Client: How does a nanobody grip a site where exposed hydrophobic side chains sit among acidic loops? The target is a DUF1292 domain-containing protein from Bacillaceae.

Target sequence: MNIKETDLLREKYGSEITLYDEEDQEHLFHLLMELEFDGKHYAYFQSPDAEEGEIEVLKVEQLADGELELRYIDDNEWEDASEIFDIWTNKYD

Starting nanobody: QVQLVESGGGLVQAGGSLRLSCAASGSISSIRYMGWYRQAPGKQRELVAAINKQGIILYADSVKGRFTLSRDNAKNTVYLQMNSLKPEDTAVYYCNVIASEGYWGQGTQVTVSS

Computed backbone of the complex, before any changes:
Amino acid sequence: MNIKETDLLREKYGSEITLYDEEDQEHLFHLLMELEFDGKHYAYFQSPDAEEGEIEVLKVEQLADGELELRYIDDNEWEDASEIFDIWTNKYD
Amino acid sequence: QVQLVESGGGLVQAGGSLRLSCAASGSISSIRYMGWYRQAPGKQRELVAAINKQGIILYADSVKGRFTLSRDNAKNTVYLQMNSLKPEDTAVYYCNVIASEGYWGQGTQVTVSS
């Protein structure tokens, strides 16, 4: 398994990303880490609305013009990305 | 299992508006995300807008300020209001719902003429 830490999203947009809810209220998500594996790029966030210690996982896609987009992912991909995050972070304990 | 019913779409002149809807039924209590993707001829399918259970919405940069995603929880329905349409918005639009598995609608054609 070839896991690599990257900072592509952080370098382009910073470590704090504002997302909006359906009522147009701002929510500030803190970018904790970006991992790349199996040709896929995931970003892990701590959100102000999540219970303490909860991590949000979004997929980072690079568009043809070089822009980056955040996308929701299905359960299988979420399980894989979450497992890799746990493995990666546990190696620093 | 989740079933999806898409509606809306059609032909409109540039600058016009359309509203898409996608109603979900079946095992709806397990839905985590609902939204829209689109695919133009010769291009890859791309995000348009999606909303999670907590109401956090993700938009593609190309549609921000022009498209609005909303939902009616009583009907388990998401709506995509598309304003200021451009020819570049021409695509097949797919409803996408993620529960334990991902579900896709059959797609609805949106064509924006100049």

Consultant: It must cover the greasy surface without stranding charges away from water. All structures and binding effects here are computed, not measured. Numbering is sequential along each chain, with no antibody scheme.

Client: Does Gly55Ala + Leu58Ile, in CDR2, weaken binding?

Consultant: Yes, predicted binding falls sharply. Ala55 keeps the backbone hydrogen bond with target Glu22, but the binder's Arg71 loses its salt bridge to that glutamate. Ile58 stays against target Tyr72 while trading target Leu19 and Arg71 for target Leu58 and Leu70. Either the added methyl or the altered branching may spoil a close fit.

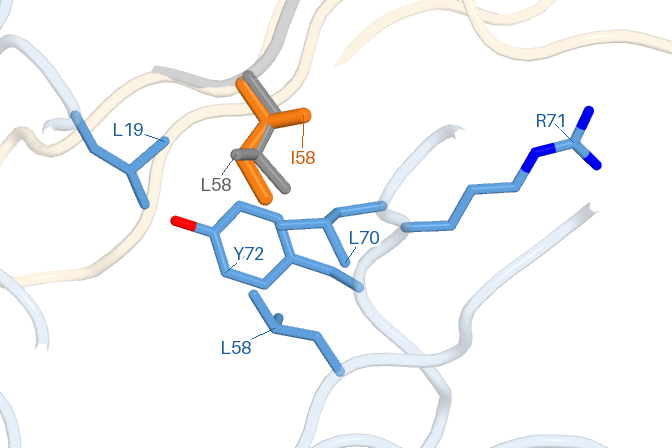
Leu58Ile beside target Leu19, Leu70, Arg71 and Tyr72, with the old side chain gray, the new one orange and target residues blue. In every panel, a dashed line is a polar contact in that particular model; the text counts only contacts that most of the models share.

Client: Would you expect Ile56Gln + Ala99His to help this binder engage the target?

Consultant: No, it should hinder engagement severely. Ile56 in CDR2 lies against target Leu19, Asp21, His27 and Phe29, while Ala99 in CDR3 only grazes target Asp75. The mutant cannot be placed reliably. A polar amide probably suits that largely hydrophobic patch poorly, though the histidine may contribute.

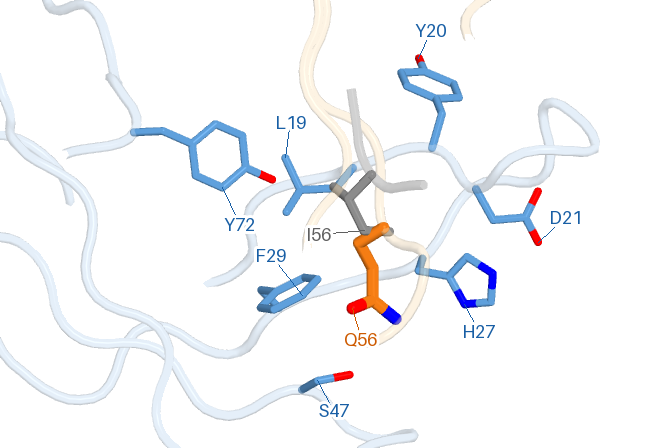
Ile56Gln near target Leu19, His27, Phe29 and Tyr72.

Client: Which direction does binding move with Gly55Met + Ser100Arg?

Consultant: Downward, in the prediction. Met55 keeps the backbone bond and adds packing against target Glu22. In CDR3, Arg100 replaces a hydrogen bond to target Asp75 with packing and forms a salt bridge with target Glu79. Yet binder Arg71 again loses its salt bridge, suggesting that a side chain at 55 disturbs it.

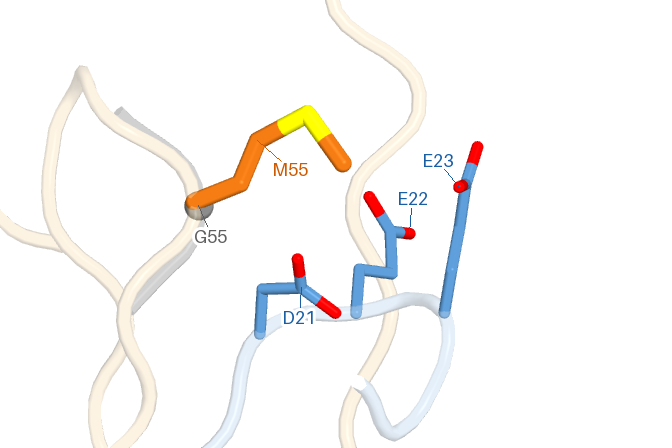
Gly55Met beside target Asp21, Glu22 and Glu23.

Client: Does Tyr33Asn + Leu58His weaken binding?

Consultant: Yes, a large loss is predicted. The binder's Tyr33, in CDR1, and Leu58 both rest against target Tyr72, and no dependable complex emerges once they are replaced. Two more polar side chains may cover that ring poorly.

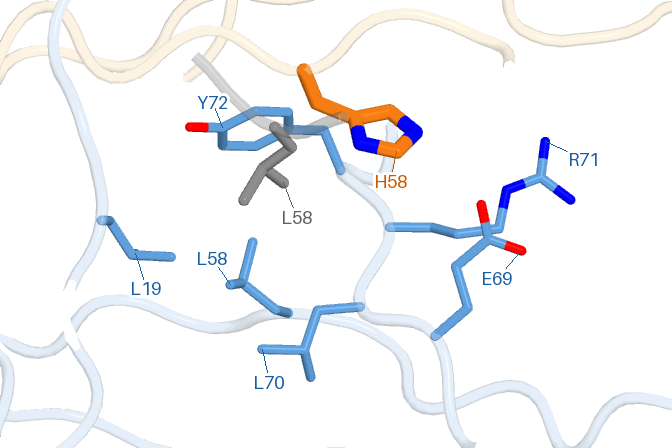
Leu58His among target Leu19, Leu70, Arg71 and Tyr72.

Client: Should Leu58Lys + Ala99Leu help engagement?

Consultant: No, it should hurt badly. The mutant's placement is too uncertain to read new contacts. Lysine would bring a positive charge beside target Leu19 and Arg71, a plausible mismatch with both, although enlarging Ala99 near target Asp75 could also matter.

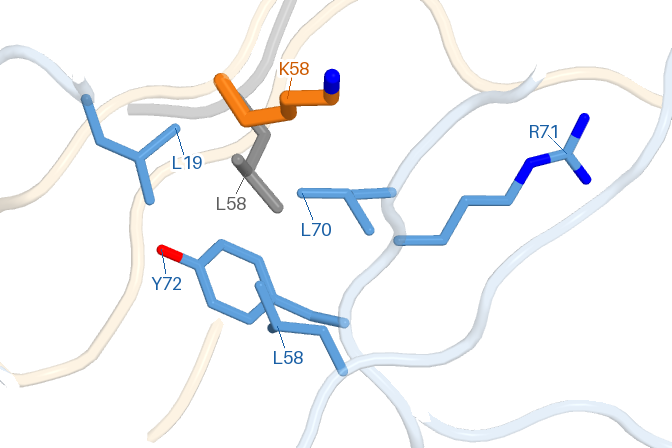
Leu58Lys laid onto the earlier design's pose, near target Leu19, Arg71 and Tyr72.

Client: Which way does binding move with Tyr33Met?

Consultant: Upward, as modelled, making this the best design so far. Methionine keeps the contact with target Tyr72, and the binder's framework Tyr37 now meets target Arg71. A slimmer, flexible side chain may let the surfaces settle together more easily.

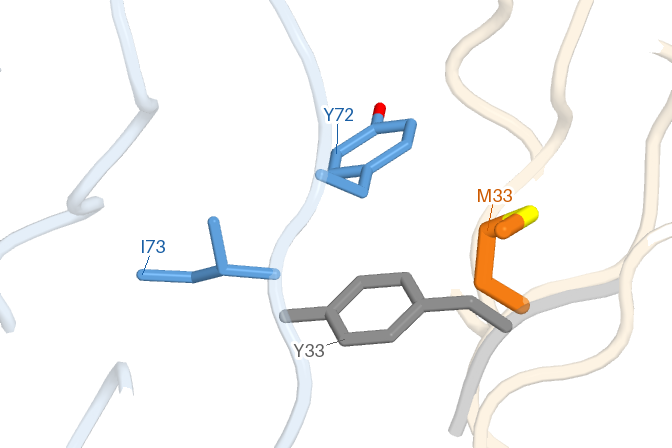
Tyr33Met beside target Tyr72 and Ile73.

Client: On that background, does Met33Ala + Ser100Asp weaken binding?

Consultant: No, predicted binding strengthens, and both mutations carry forward. Even alanine touches target Tyr72. Position 100 shifts its backbone hydrogen bonding from target Asp75 to Asn76, while binder Ala99 takes up a backbone bond with Asp75. Binder Arg32 also gains packing against target Asp74 and Trp78. The acidic stretch seems better engaged, but neither mutation can be credited alone.

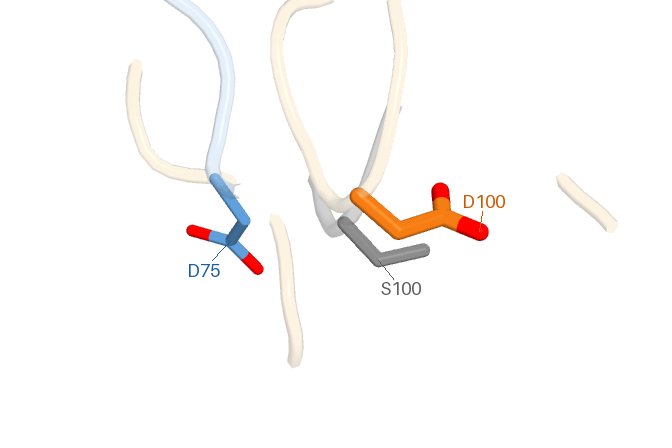
Ser100Asp beside target Asp75.

Client: Would you expect Arg32Lys + Leu58Ser to help?

Consultant: No, engagement should suffer greatly. Arg32 in CDR1 forms a salt bridge with target Asp75 and a hydrogen bond to the backbone of target Ile73. Lysine keeps the charge but lacks arginine's flat, multi-donor tip, and serine removes most of the hydrophobic surface at 58. Either could explain why no trustworthy arrangement appears.

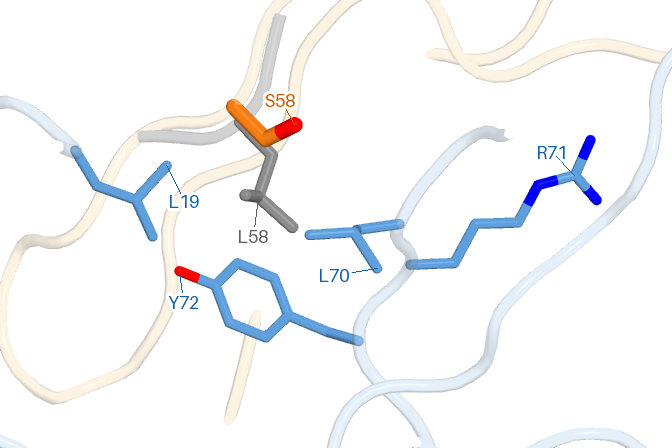
Leu58Ser laid onto the earlier design's pose, near target Leu19, Arg71 and Tyr72.

Client: Where does binding go with Glu101His?

Consultant: Steeply downward, by computation. Glu101 in CDR3 only brushes target Asp74. His101 finds no stable partner, and the binder sits differently. So marginal a contact does not explain so large a loss.

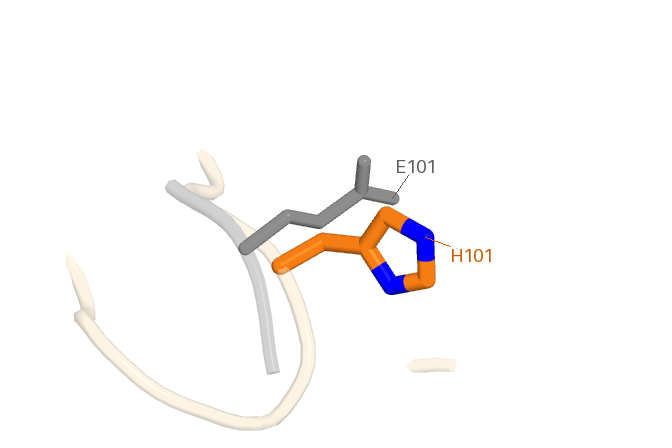
Glu101His, with the earlier binder overlaid on the mutant.

Client: Does Ile57Gln + Gly102Asn weaken binding?

Consultant: Yes, it is predicted to. Ile57 in CDR2 pairs its backbone with target Tyr20 and leans on target Asp21 and Glu22, while Gly102 in CDR3 skims target Asp74. The mutant docks differently, with Gln57 bonding to target Met1 and Asn102 to target Asn90. These bonds apparently cannot replace the original strand pairing.

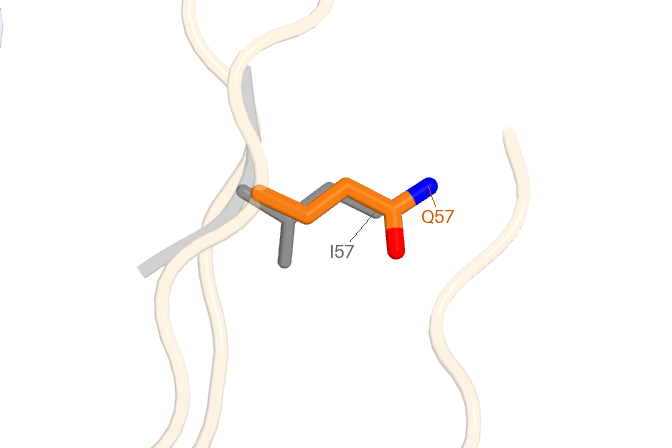
Ile57Gln, with the earlier binder overlaid on the mutant.

Client: Would Ser30Asn + Gly55Tyr help the binder engage?

Consultant: No, it should be a major hindrance. Ser30 in CDR1 hardly reaches target Asp75, whereas Gly55 bonds to the backbone of target Glu22. The binder shifts, and neither replacement holds a contact. Tyrosine may be too bulky at 55, though that position never changes alone.

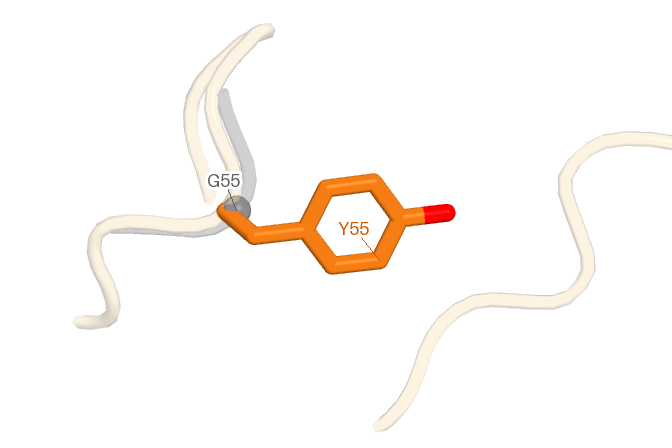
Gly55Tyr, with the earlier binder overlaid on the mutant.

Client: Which direction does binding move with Ala99Tyr + Glu101Lys?

Consultant: Downward, in the model. The backbone bond from Ala99 to target Asp75 disappears, the docking changes, and neither new residue engages steadily. Adding positive charge near an acidic loop does not guarantee a salt bridge.

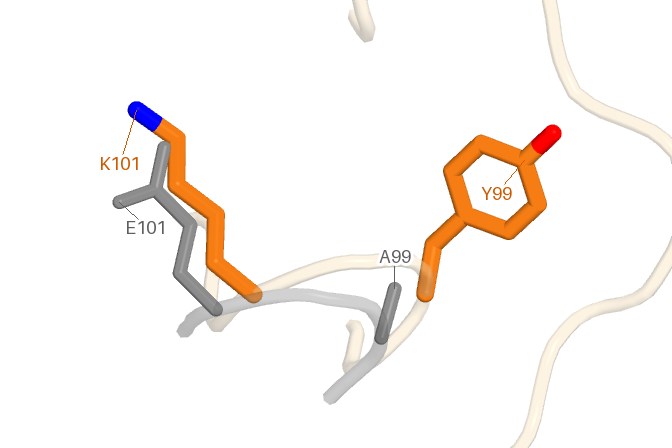
Ala99Tyr + Glu101Lys, with the earlier binder overlaid on the mutant.

Client: Does Arg32Gly + Ile57Arg weaken binding?

Consultant: Yes, the expected loss is large. Glycine removes the side chain that pairs with target Asp75, and arginine replaces a branched, strand-favoring residue opposite target Tyr20. With no reliable bound structure, their shares remain unclear.

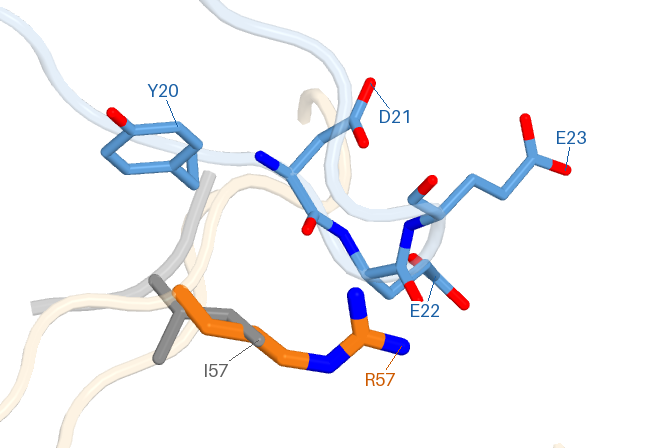
Ile57Arg laid onto the earlier design's pose, near target Tyr20, Asp21 and Glu22.

Client: Would you expect Ile98Val + Ala99Gly to help?

Consultant: No, predicted engagement seems unaffected, so the pair is not kept. In CDR3, Val98 retains target Tyr72 and Ile73 but loses Asp74, and Gly99 drops the bond to target Asp75. Binder Arg32 also loses contacts. Gains elsewhere, including binder Asp61 against target Leu63 and Glu69, may compensate.

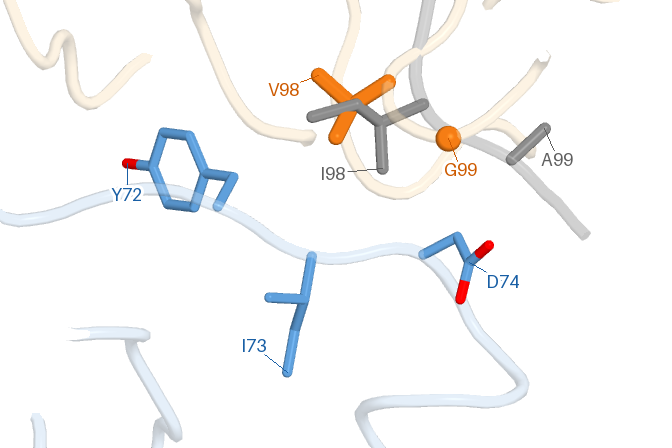
Ile98Val + Ala99Gly beside target Tyr72, Ile73 and Asp74.

Client: Which way does Ala50Ile + Gln54Leu move binding?

Consultant: Upward, by prediction, and both CDR2 mutations join the best design so far. Ile50 touches target Tyr72 as alanine does, perhaps covering it more fully. Leu54 just reaches target Asp49, where glutamine has no lasting contact. Binder Asp100 gains a bond between its backbone and that of target Asn76, while binder Gln44 loses one to target Ala64. Either mutation could be responsible.

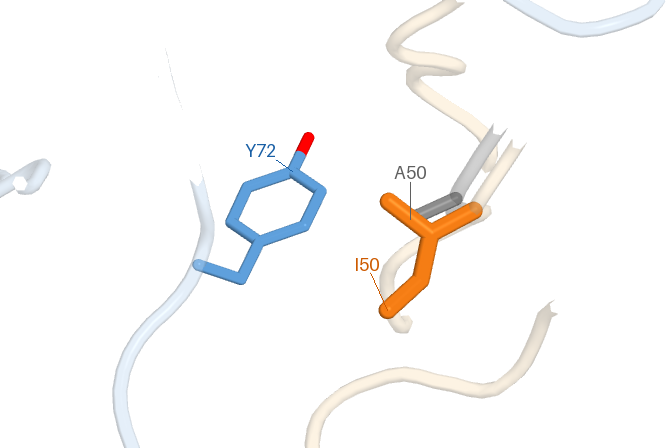
Ala50Ile beside target Tyr72.

Client: Does Arg32Ser + Ile56Tyr weaken binding?

Consultant: No, computed binding looks about the same, and neither is retained. Ser32 holds target Asp75 by a hydrogen bond in place of the salt bridge. Tyr56 still covers target Leu19, His27 and Phe29 and adds a hydrogen bond to target Asp49. Losses may offset that gain, as binder Asn52 and Gly55 give up their bonds to target Tyr72 and Glu22, respectively.

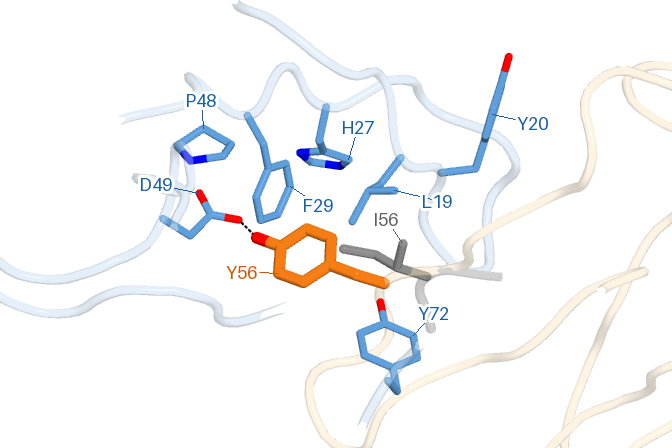
Ile56Tyr among target Leu19, His27, Phe29 and Asp49.

Client: Should Glu101Leu help engagement?

Consultant: No, it should hinder it. Either side chain only grazes target Asp74 and Asn76, but binder Asp100 loses its backbone bonds to Asn76, and binder Gly102 loses its bond to Asp74. Glutamate may support the shape of CDR3 indirectly, which would also fit the histidine result.

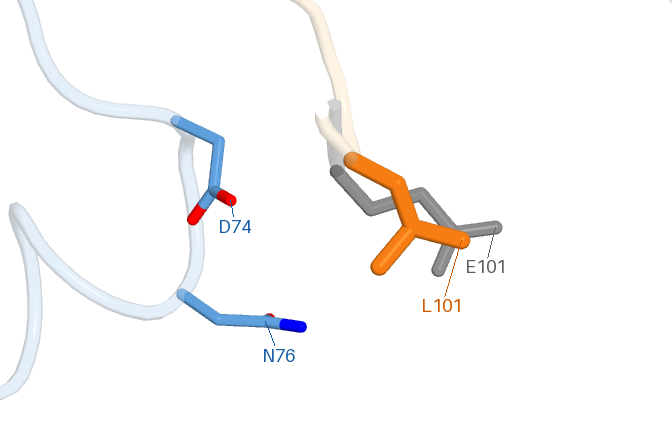
Glu101Leu near target Asp74 and Asn76.

Client: Which direction does binding move with Asp100Arg?

Consultant: Nowhere; the prediction stays about flat, so Asp100 remains. Arginine loses the backbone-to-backbone pairing with target Asn76 but makes other hydrogen bonds to it and a salt bridge with target Glu79. The exchange seems even, suggesting that charge alone does not decide this position.

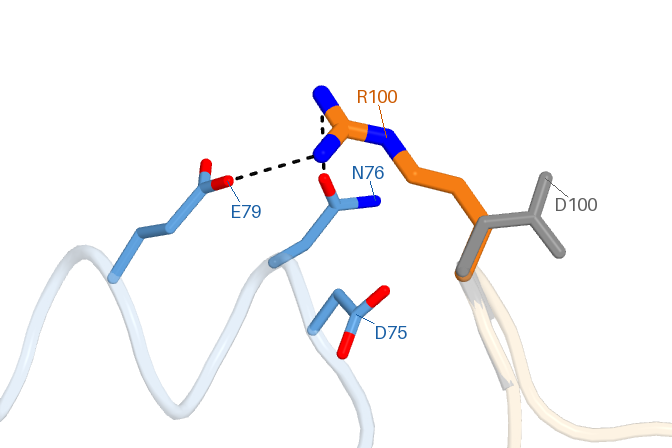
Asp100Arg beside target Asp75, Asn76 and Glu79.

Client: Which design is best overall?

Consultant: The one carrying Tyr33Ala + Ala50Ile + Gln54Leu + Ser100Asp. It is predicted to bind far better than the starting nanobody, with a confidently modelled interface.

Final sequence: QVQLVESGGGLVQAGGSLRLSCAASGSISSIRAMGWYRQAPGKQRELVAIINKLGIILYADSVKGRFTLSRDNAKNTVYLQMNSLKPEDTAVYYCNVIADEGYWGQGTQVTVSS

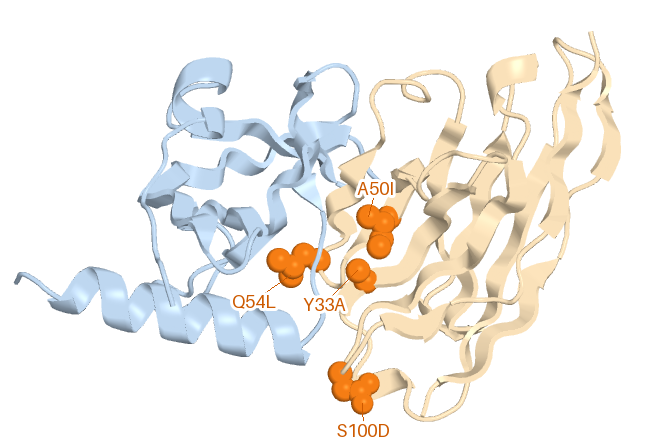
The whole final complex, with the target pale blue, the binder pale orange and side chains that differ from the start as orange spheres.

Client: What does this target want from a binder?

Consultant: The predictions favor hydrophobic cover around target Tyr72, supplied by binder Ala33, Ile50, Leu58 and Ile98, with a hydrogen bond from Asn52. At 33, methionine does better than tyrosine, and alanine serves well alongside Asp100. Position 56 suits isoleucine, or possibly tyrosine, over target Leu19, His27 and Phe29.

The polar edges favor backbone hydrogen bonds, from binder Gly55 and Ile57 to target Glu22 and Tyr20, and from CDR3 to target Asp74 through Asn76. Binder Arg71 and Arg32 add salt bridges to target Glu22 and Asp75, respectively, although Ser32 is tolerated together with Tyr56. Position 100 accepts aspartate or arginine.

The predictions discourage replacing binder Glu101, however peripheral it looks. They also argue against side chains at 55, polar or charged replacements at 57, glutamine at 56, bulk at 99 and departures from leucine at 58, though those warnings all rest on paired mutations.